# Minibinder variants against translation initiation factor IF-1

The target is translation initiation factor IF-1.

Target sequence: MAKEEAITVDGTVLEPLPNAMFRVELENGHKVLAHISGKMRMHYIRILPGDKVTVELSPYDLSKGRITYRKK

Starting binder sequence: DEENDEGLSPEQRRRNRNRREGRRRLRGLRRLARRLWGLYTEAQREKVRFHLELLARLIEKNPEAVGKALRAFKAMLEEQAEENAQ

Backbone model:
């Protein structure tokens, strides 16, 4: 069974945007737009500028992704 | 000898194969983009360059995860050229 892993990158949150979106800067300086995962959107997880996050990028548009984990 | 006692696990060997394959595929896509370059607008050229740069880094860091992205990028290159040729 052939499987491809998700495209997962680390980045630093630059600023929040409307509709629970965030601008995230990757290690190489590229900036992507990411939304938080549905479970993180429940009032429980706050994403602030400077937070280190893991982003799952869309293979169909590498400028877009989903925040799946917030690191300390 | 079947043993990988030279320090590479089967997973590491697969990762290296994927990295080499990814580099080969990306070289082909750079060539395709160069052939089509004259057909692209400036905005499209920026997008192509962004994808090329990011894919190059992803191939080195996460080679096992880039297959769909490489295929999708090829489709993007072709679609943008067709749009402009009408």
């Amino acid at each position: 069974m052939a499987k491809e892993e998700a495209i997962t990158v680390d980045g630093t949150v630059l600023e929040p945007l409307p509709n629970a979106m965030f601008r995230v800067e990757l290690e190489n300086g590229h900036k992507v737009l990411a939304h938080i995962s549905g479970k993180m959107r429940m009032h429980y997880i706050r994403i602030l500028p400077g937070d280190k996050v893991t982003v799952e990028l869309s293979p169909y548009d590498l400028s877009k992704g989903r925040i799946t984990y917030r690191k300390k | 000898d079947e043993e990988n006692d030279e320090g590479l696990s089967p997973e590491q060997r697969r990762r290296n194969r994927n990295r080499r394959e990814g580099r080969r595929r990306l070289r082909g896509l750079r060539r395709l983009a160069r052939r089509l370059w004259g057909l692209y607008t400036e905005a499209q050229r920026e997008k192509v360059r962004f994808h090329l740069e990011l894919l190059a880094r992803l191939i080195e860091k996460n080679p096992e995860a880039v297959g769909k992205a490489l295929r999708a990028f090829k489709a993007m290159l072709e679609e943008q050229a067709e749009e402009n040729a009408q």

Every structure and every effect on binding described here is a computed prediction, with nothing measured by experiment.

## The binder's third helix and the loop before it

Q: Binder Ala69, in helix 3, rests against target Pro59. Is a gain, a loss or no change predicted from Ala69Leu?

A: A loss, so the starting design remains the baseline. The variant cannot be placed reliably on the target, perhaps because leucine needs more room than this spot offers.

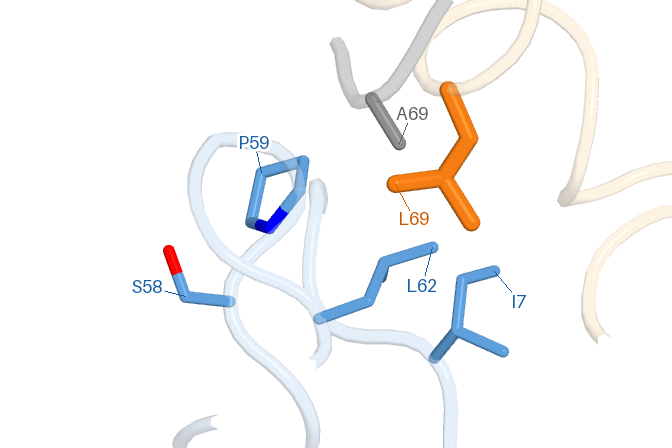
Ala69Leu near target Ile7, Pro59 and Leu62, with the old side chain gray, the new one orange and target residues blue. In every panel, a dashed line is a polar contact in that particular model; the text follows the consensus of the predictions, so the two can differ.

Q: How would Ala69Met, replacing the same alanine beside target Pro59, change the interaction?

A: It is predicted to weaken it, and again the binder's placement is uncertain. Methionine is more flexible than leucine, so bulk may be their shared problem.

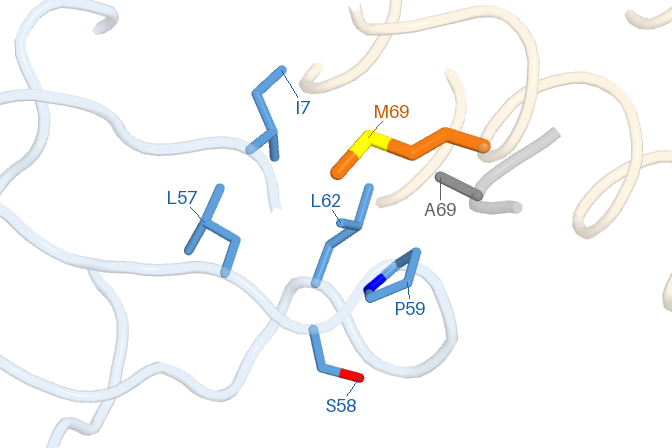
Ala69Met near target Ile7, Leu57, Pro59 and Leu62.

Q: Binder Glu64, in the loop, has no lasting contact with the target. Is Glu64Asn likely to strengthen binding?

A: Yes, the predicted gain is large, and this design becomes the baseline. Asn64 lies against target Glu5 and hydrogen-bonds to it. Hydrogen bonds also appear from binder Glu53 to target His30 and from binder Val66 to the backbone of target Glu4. A neutral amide can probably approach this acidic stretch where a negative glutamate is repelled.

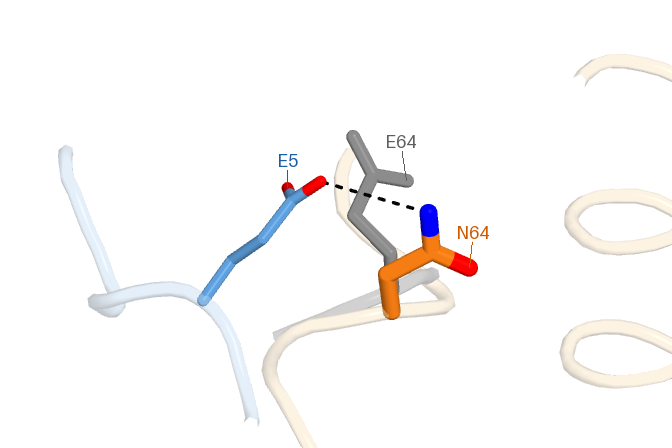
Glu64Asn beside target Glu5.

Q: Binder Asn62, also in the loop, only grazes target Thr8. True or false: the Asn62Tyr variant and the baseline are expected to bind about equally?

A: False; the variant is predicted to bind far worse. Tyr62 leans on target Thr8 and hydrogen-bonds to its backbone, but binder Asn64 and Ala65 lose their packing against target Glu5 and Ile7, and binder Val66 loses its bond to target Glu4. Fitting the ring in seems to displace the loop.

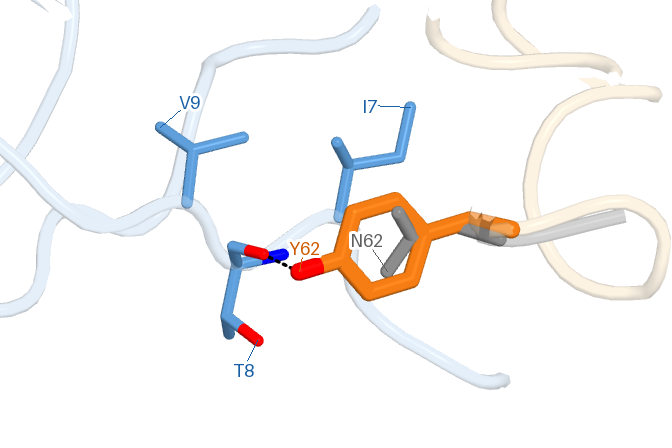
Asn62Tyr near target Ile7, Thr8 and Val9.

Q: Binder Ala65 touches target Glu5 and Ile7 from the loop, while Val66, starting helix 3, has a backbone hydrogen bond to target Glu4. With Ala65Leu and Val66Met together, is predicted binding stronger or weaker?

A: Much weaker, with no dependable bound arrangement. Larger side chains may crowd this close approach, though neither substitution can be blamed alone.

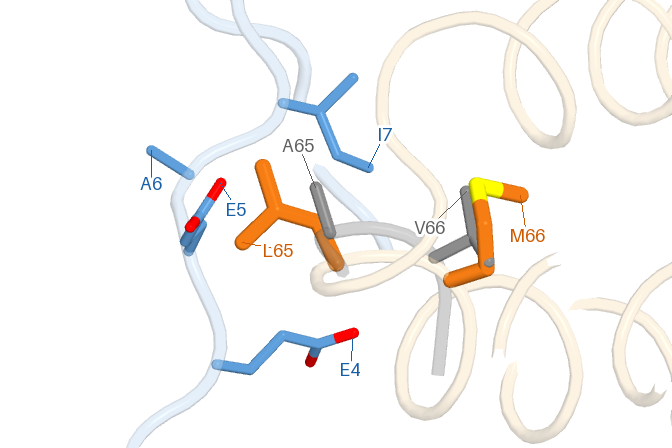
Ala65Leu and Val66Met laid onto the earlier design's pose, near target Glu4, Glu5, Ala6 and Ile7.

Q: Ala69Ser adds a hydroxyl to the binder methyl group that meets target Pro59. Gain, loss or no change?

A: A large predicted loss. Ser69 trades that packing for a hydrogen bond to the proline's backbone. Binder Asn64 and Ala65 stop packing against the target, and the Val66 hydrogen bond disappears. Together with leucine and methionine, this suggests the position needs to be both small and nonpolar.

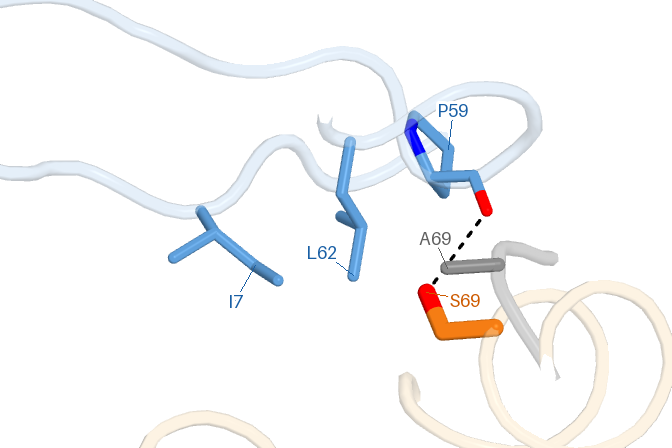
Ala69Ser near target Ile7, Pro59 and Leu62.

## The binder's second helix and its neighbors

Q: Binder Arg57, in helix 2, forms a salt bridge with target Glu27 and touches Asn28. How would Arg57Trp change the interaction?

A: It is predicted to strengthen it greatly, and Trp57 joins Asn64 in the baseline. The ring spreads across target Val9, Leu26, Glu27 and Asn28, while binder Ala69 gains contact with target Leu62. Covering the nonpolar valine and leucine probably outweighs the lost salt bridge.

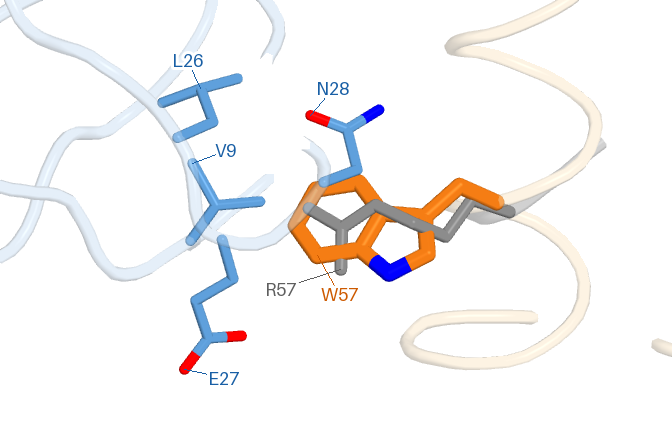
Arg57Trp near target Val9, Leu26, Glu27 and Asn28.

Q: Binder Lys68, in helix 3, lies along target Glu4 and Pro59 and has a backbone hydrogen bond to that glutamate. Is Lys68Arg likely to strengthen binding?

A: No, it is predicted to be about neutral, and lysine stays. Arg68 keeps those contacts and adds a salt bridge to target Glu4, which may be worth little where water competes for the charges.

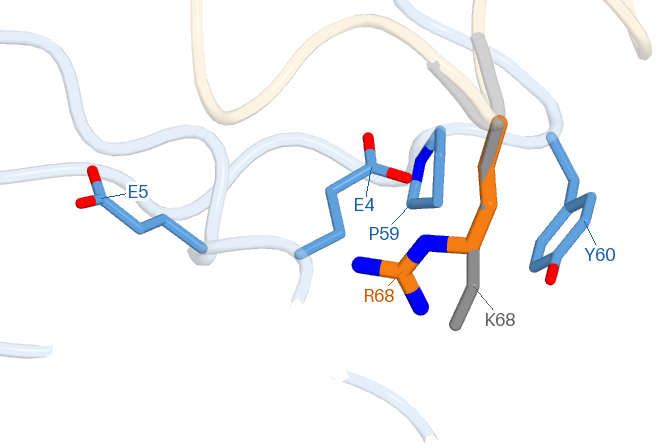
Lys68Arg near target Glu4, Glu5, Pro59 and Tyr60.

Q: Ala65Val enlarges the binder loop residue that sits on target Glu5 and Ile7. True or false: this design and the baseline are expected to bind about equally?

A: False; its predicted binding is worse. Val65 keeps both partners, and binder His51 and Lys68 gain interactions with target Leu62 and Tyr60. However, binder Asn62 loses a hydrogen bond to the backbone of target Thr8, and binder Asn64 lets go of target Glu5. The branched side chain may push its loop neighbors out of position.

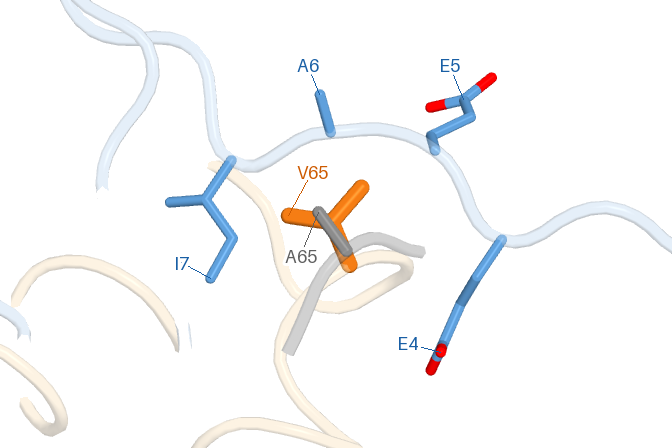
Ala65Val near target Glu4, Glu5, Ala6 and Ile7.

Q: Binder Leu54, in helix 2, meets target His30 and Leu62, and binder Ala65 meets target Glu5 and Ile7. Which word fits modelled binding with Leu54Trp and Ala65Tyr together: stronger or weaker?

A: Weaker, by a wide margin. The complex has no trustworthy arrangement. Either ring could be too large for its site, and their effects cannot be separated.

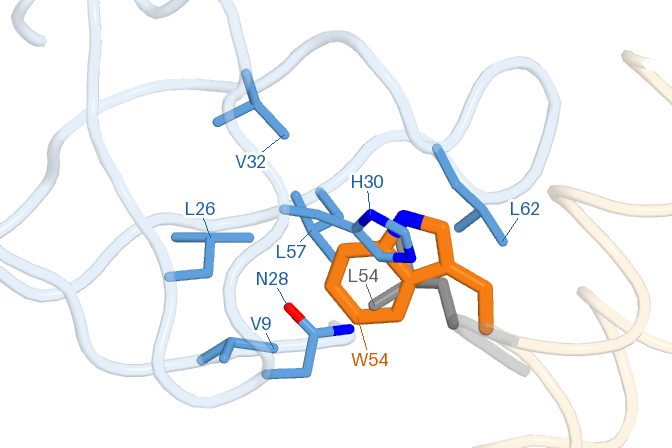
Leu54Trp near target Leu26, His30, Val32, Leu57 and Leu62.

Q: Leu54Met replaces that same binder leucine on target His30 and Leu62, while Asn62Lys replaces the loop residue bonded to the backbone of target Thr8. Gain, loss or no change from the pair?

A: A predicted gain, and both enter the baseline. Met54 keeps the leucine's partners and also reaches target Leu26, while Lys62 preserves the backbone bond. Binder Val66 loses its bond to target Glu4, and binder Ala69 its contact with target Leu62. Methionine's flexible reach or lysine's charge near an acidic stretch could help, but neither is tested alone.

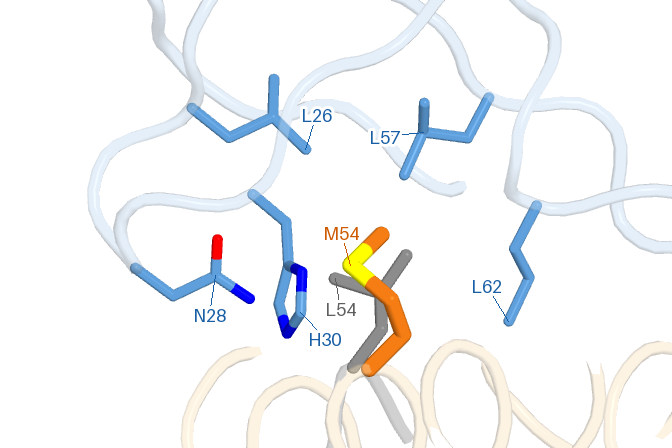
Leu54Met near target Leu26, His30 and Leu62.

## Around the target's N-terminus and the binder's first helix

Q: Binder Gly67, in helix 3, makes a backbone hydrogen bond to target Glu4. How would Gly67Arg change the interaction?

A: The prediction is that it would hardly change, so glycine stays. Arg67 makes the same bond without adding a salt bridge, and binder Ala69 regains target Leu62. A backbone contact plausibly depends little on the side chain.

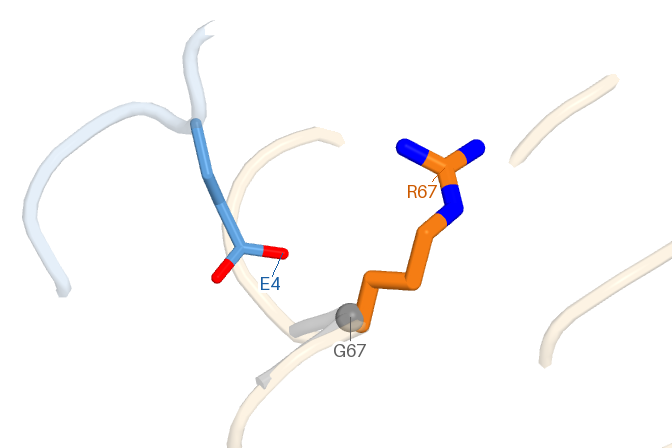
Gly67Arg beside target Glu4.

Q: Binder Arg25, in helix 1, has no consistent target partner. Is Arg25Met likely to strengthen binding?

A: No, computed binding is about the same, and the baseline stands. Methionine finds no partner either, probably because the position is too far from the target.

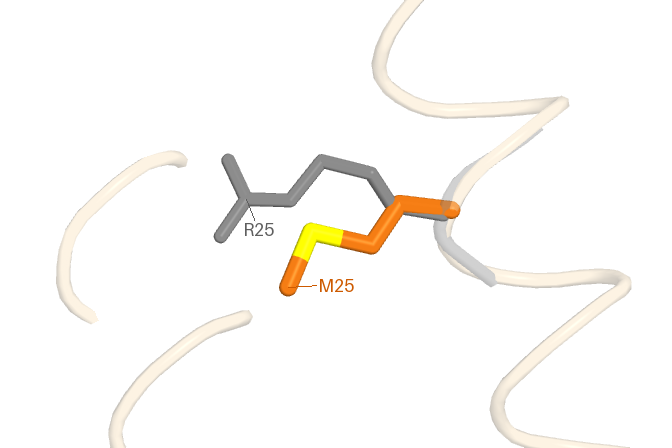
Arg25Met, with no target residue close enough to be drawn.

Q: Binder Arg14, also in helix 1, lacks a stable target contact. True or false: the Arg14Phe variant and the baseline are expected to bind about equally?

A: True, they are predicted to be about equal. The ring settles on nothing in the target, so it presumably adds no useful packing.

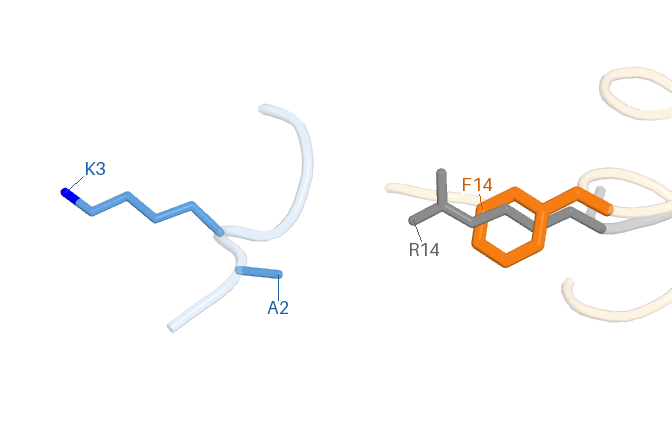
Arg14Phe with target Ala2 and Lys3.

Q: Arg14Val puts a short branched side chain at that same unengaged binder position. Is predicted binding stronger or weaker?

A: Neither; it is about equal, and arginine stays. Valine also forms no lasting contact, suggesting that this position contributes little to the interface.

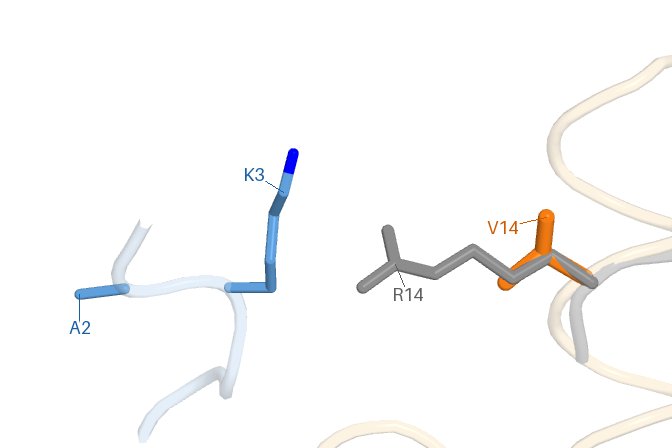
Arg14Val with target Ala2 and Lys3.

## The target surface around Ile7 and Val9

Q: Binder Ala65 rests on target Glu5 and Ile7. Gain, loss or no change from Ala65Ser?

A: Essentially no predicted change, so alanine stays. Ser65 still touches target Ile7 and hydrogen-bonds to the backbone of Glu5 and Ala6, while binder Ala69 regains target Leu62. Serine seems small enough to fit where valine disturbs the loop, though its bonds may only repay the cost of shedding water.

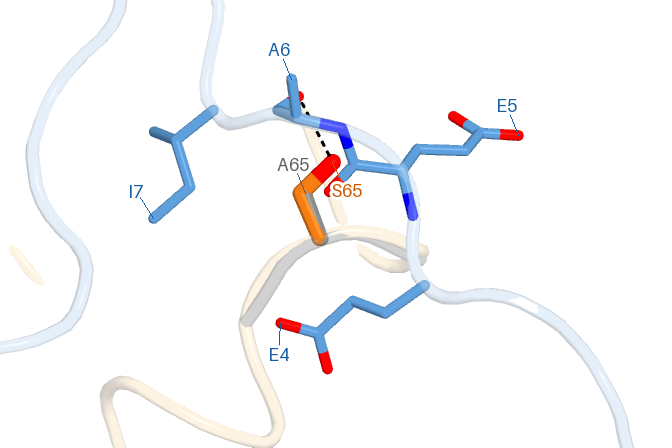
Ala65Ser near target Glu4, Glu5, Ala6 and Ile7.

Q: In the baseline, binder Trp57 covers target Val9, Leu26 and Asn28. How would Trp57Thr change the interaction?

A: It is expected to weaken it. Thr57 only brushes target Asn28 and appears too short to reach the nonpolar patch, so tryptophan stays.

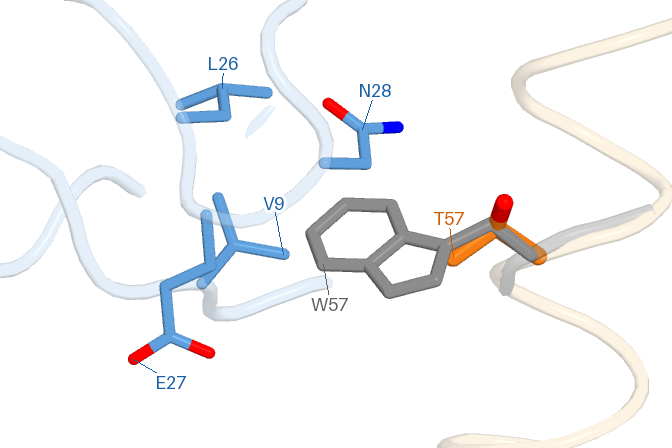
Trp57Thr near target Val9, Leu26, Glu27 and Asn28.

## The whole interface

The best design carries Leu54Met, Arg57Trp, Asn62Lys and Glu64Asn, and is predicted to bind far better than the start.

Final binder sequence: DEENDEGLSPEQRRRNRNRREGRRRLRGLRRLARRLWGLYTEAQREKVRFHLEMLAWLIEKKPNAVGKALRAFKAMLEEQAEENAQ

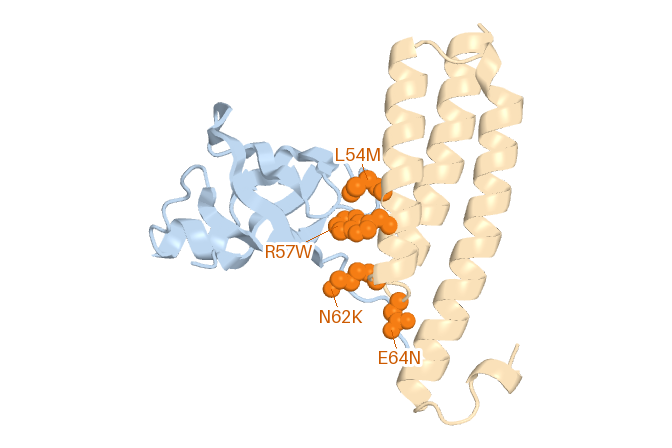
The final complex, with the target pale blue, the binder pale orange and side chains that differ from the start as orange spheres.

The predictions favor a largely nonpolar face on binder helix 2. Phe50, His51, Met54, Leu55 and Leu58 gather around target Leu62, while binder Glu53 hydrogen-bonds to target His30. Binder position 57 does best with a broad aromatic ring over target Val9 and Leu26. Flexible Met54 is favored in combination with Lys62, which holds the backbone of target Thr8.

In the binder's loop and helix 3, the predictions favor a close fit: a neutral amide at 64 for target Glu5, alanine or serine at 65 against target Ile7, and alanine at 69 against target Pro59. Binder positions 67 and 68 hold target Glu4 through backbone hydrogen bonds and gain nothing evident from arginine, and the substitutions at 14 and 25 make little difference.

The binder choices they advise against are a short side chain at 57, tyrosine at 62, glutamate at 64, extra bulk at 65 or 69, and a hydroxyl at 69. A new contact is unlikely to help if it costs the loop its hold on the target's N-terminal stretch.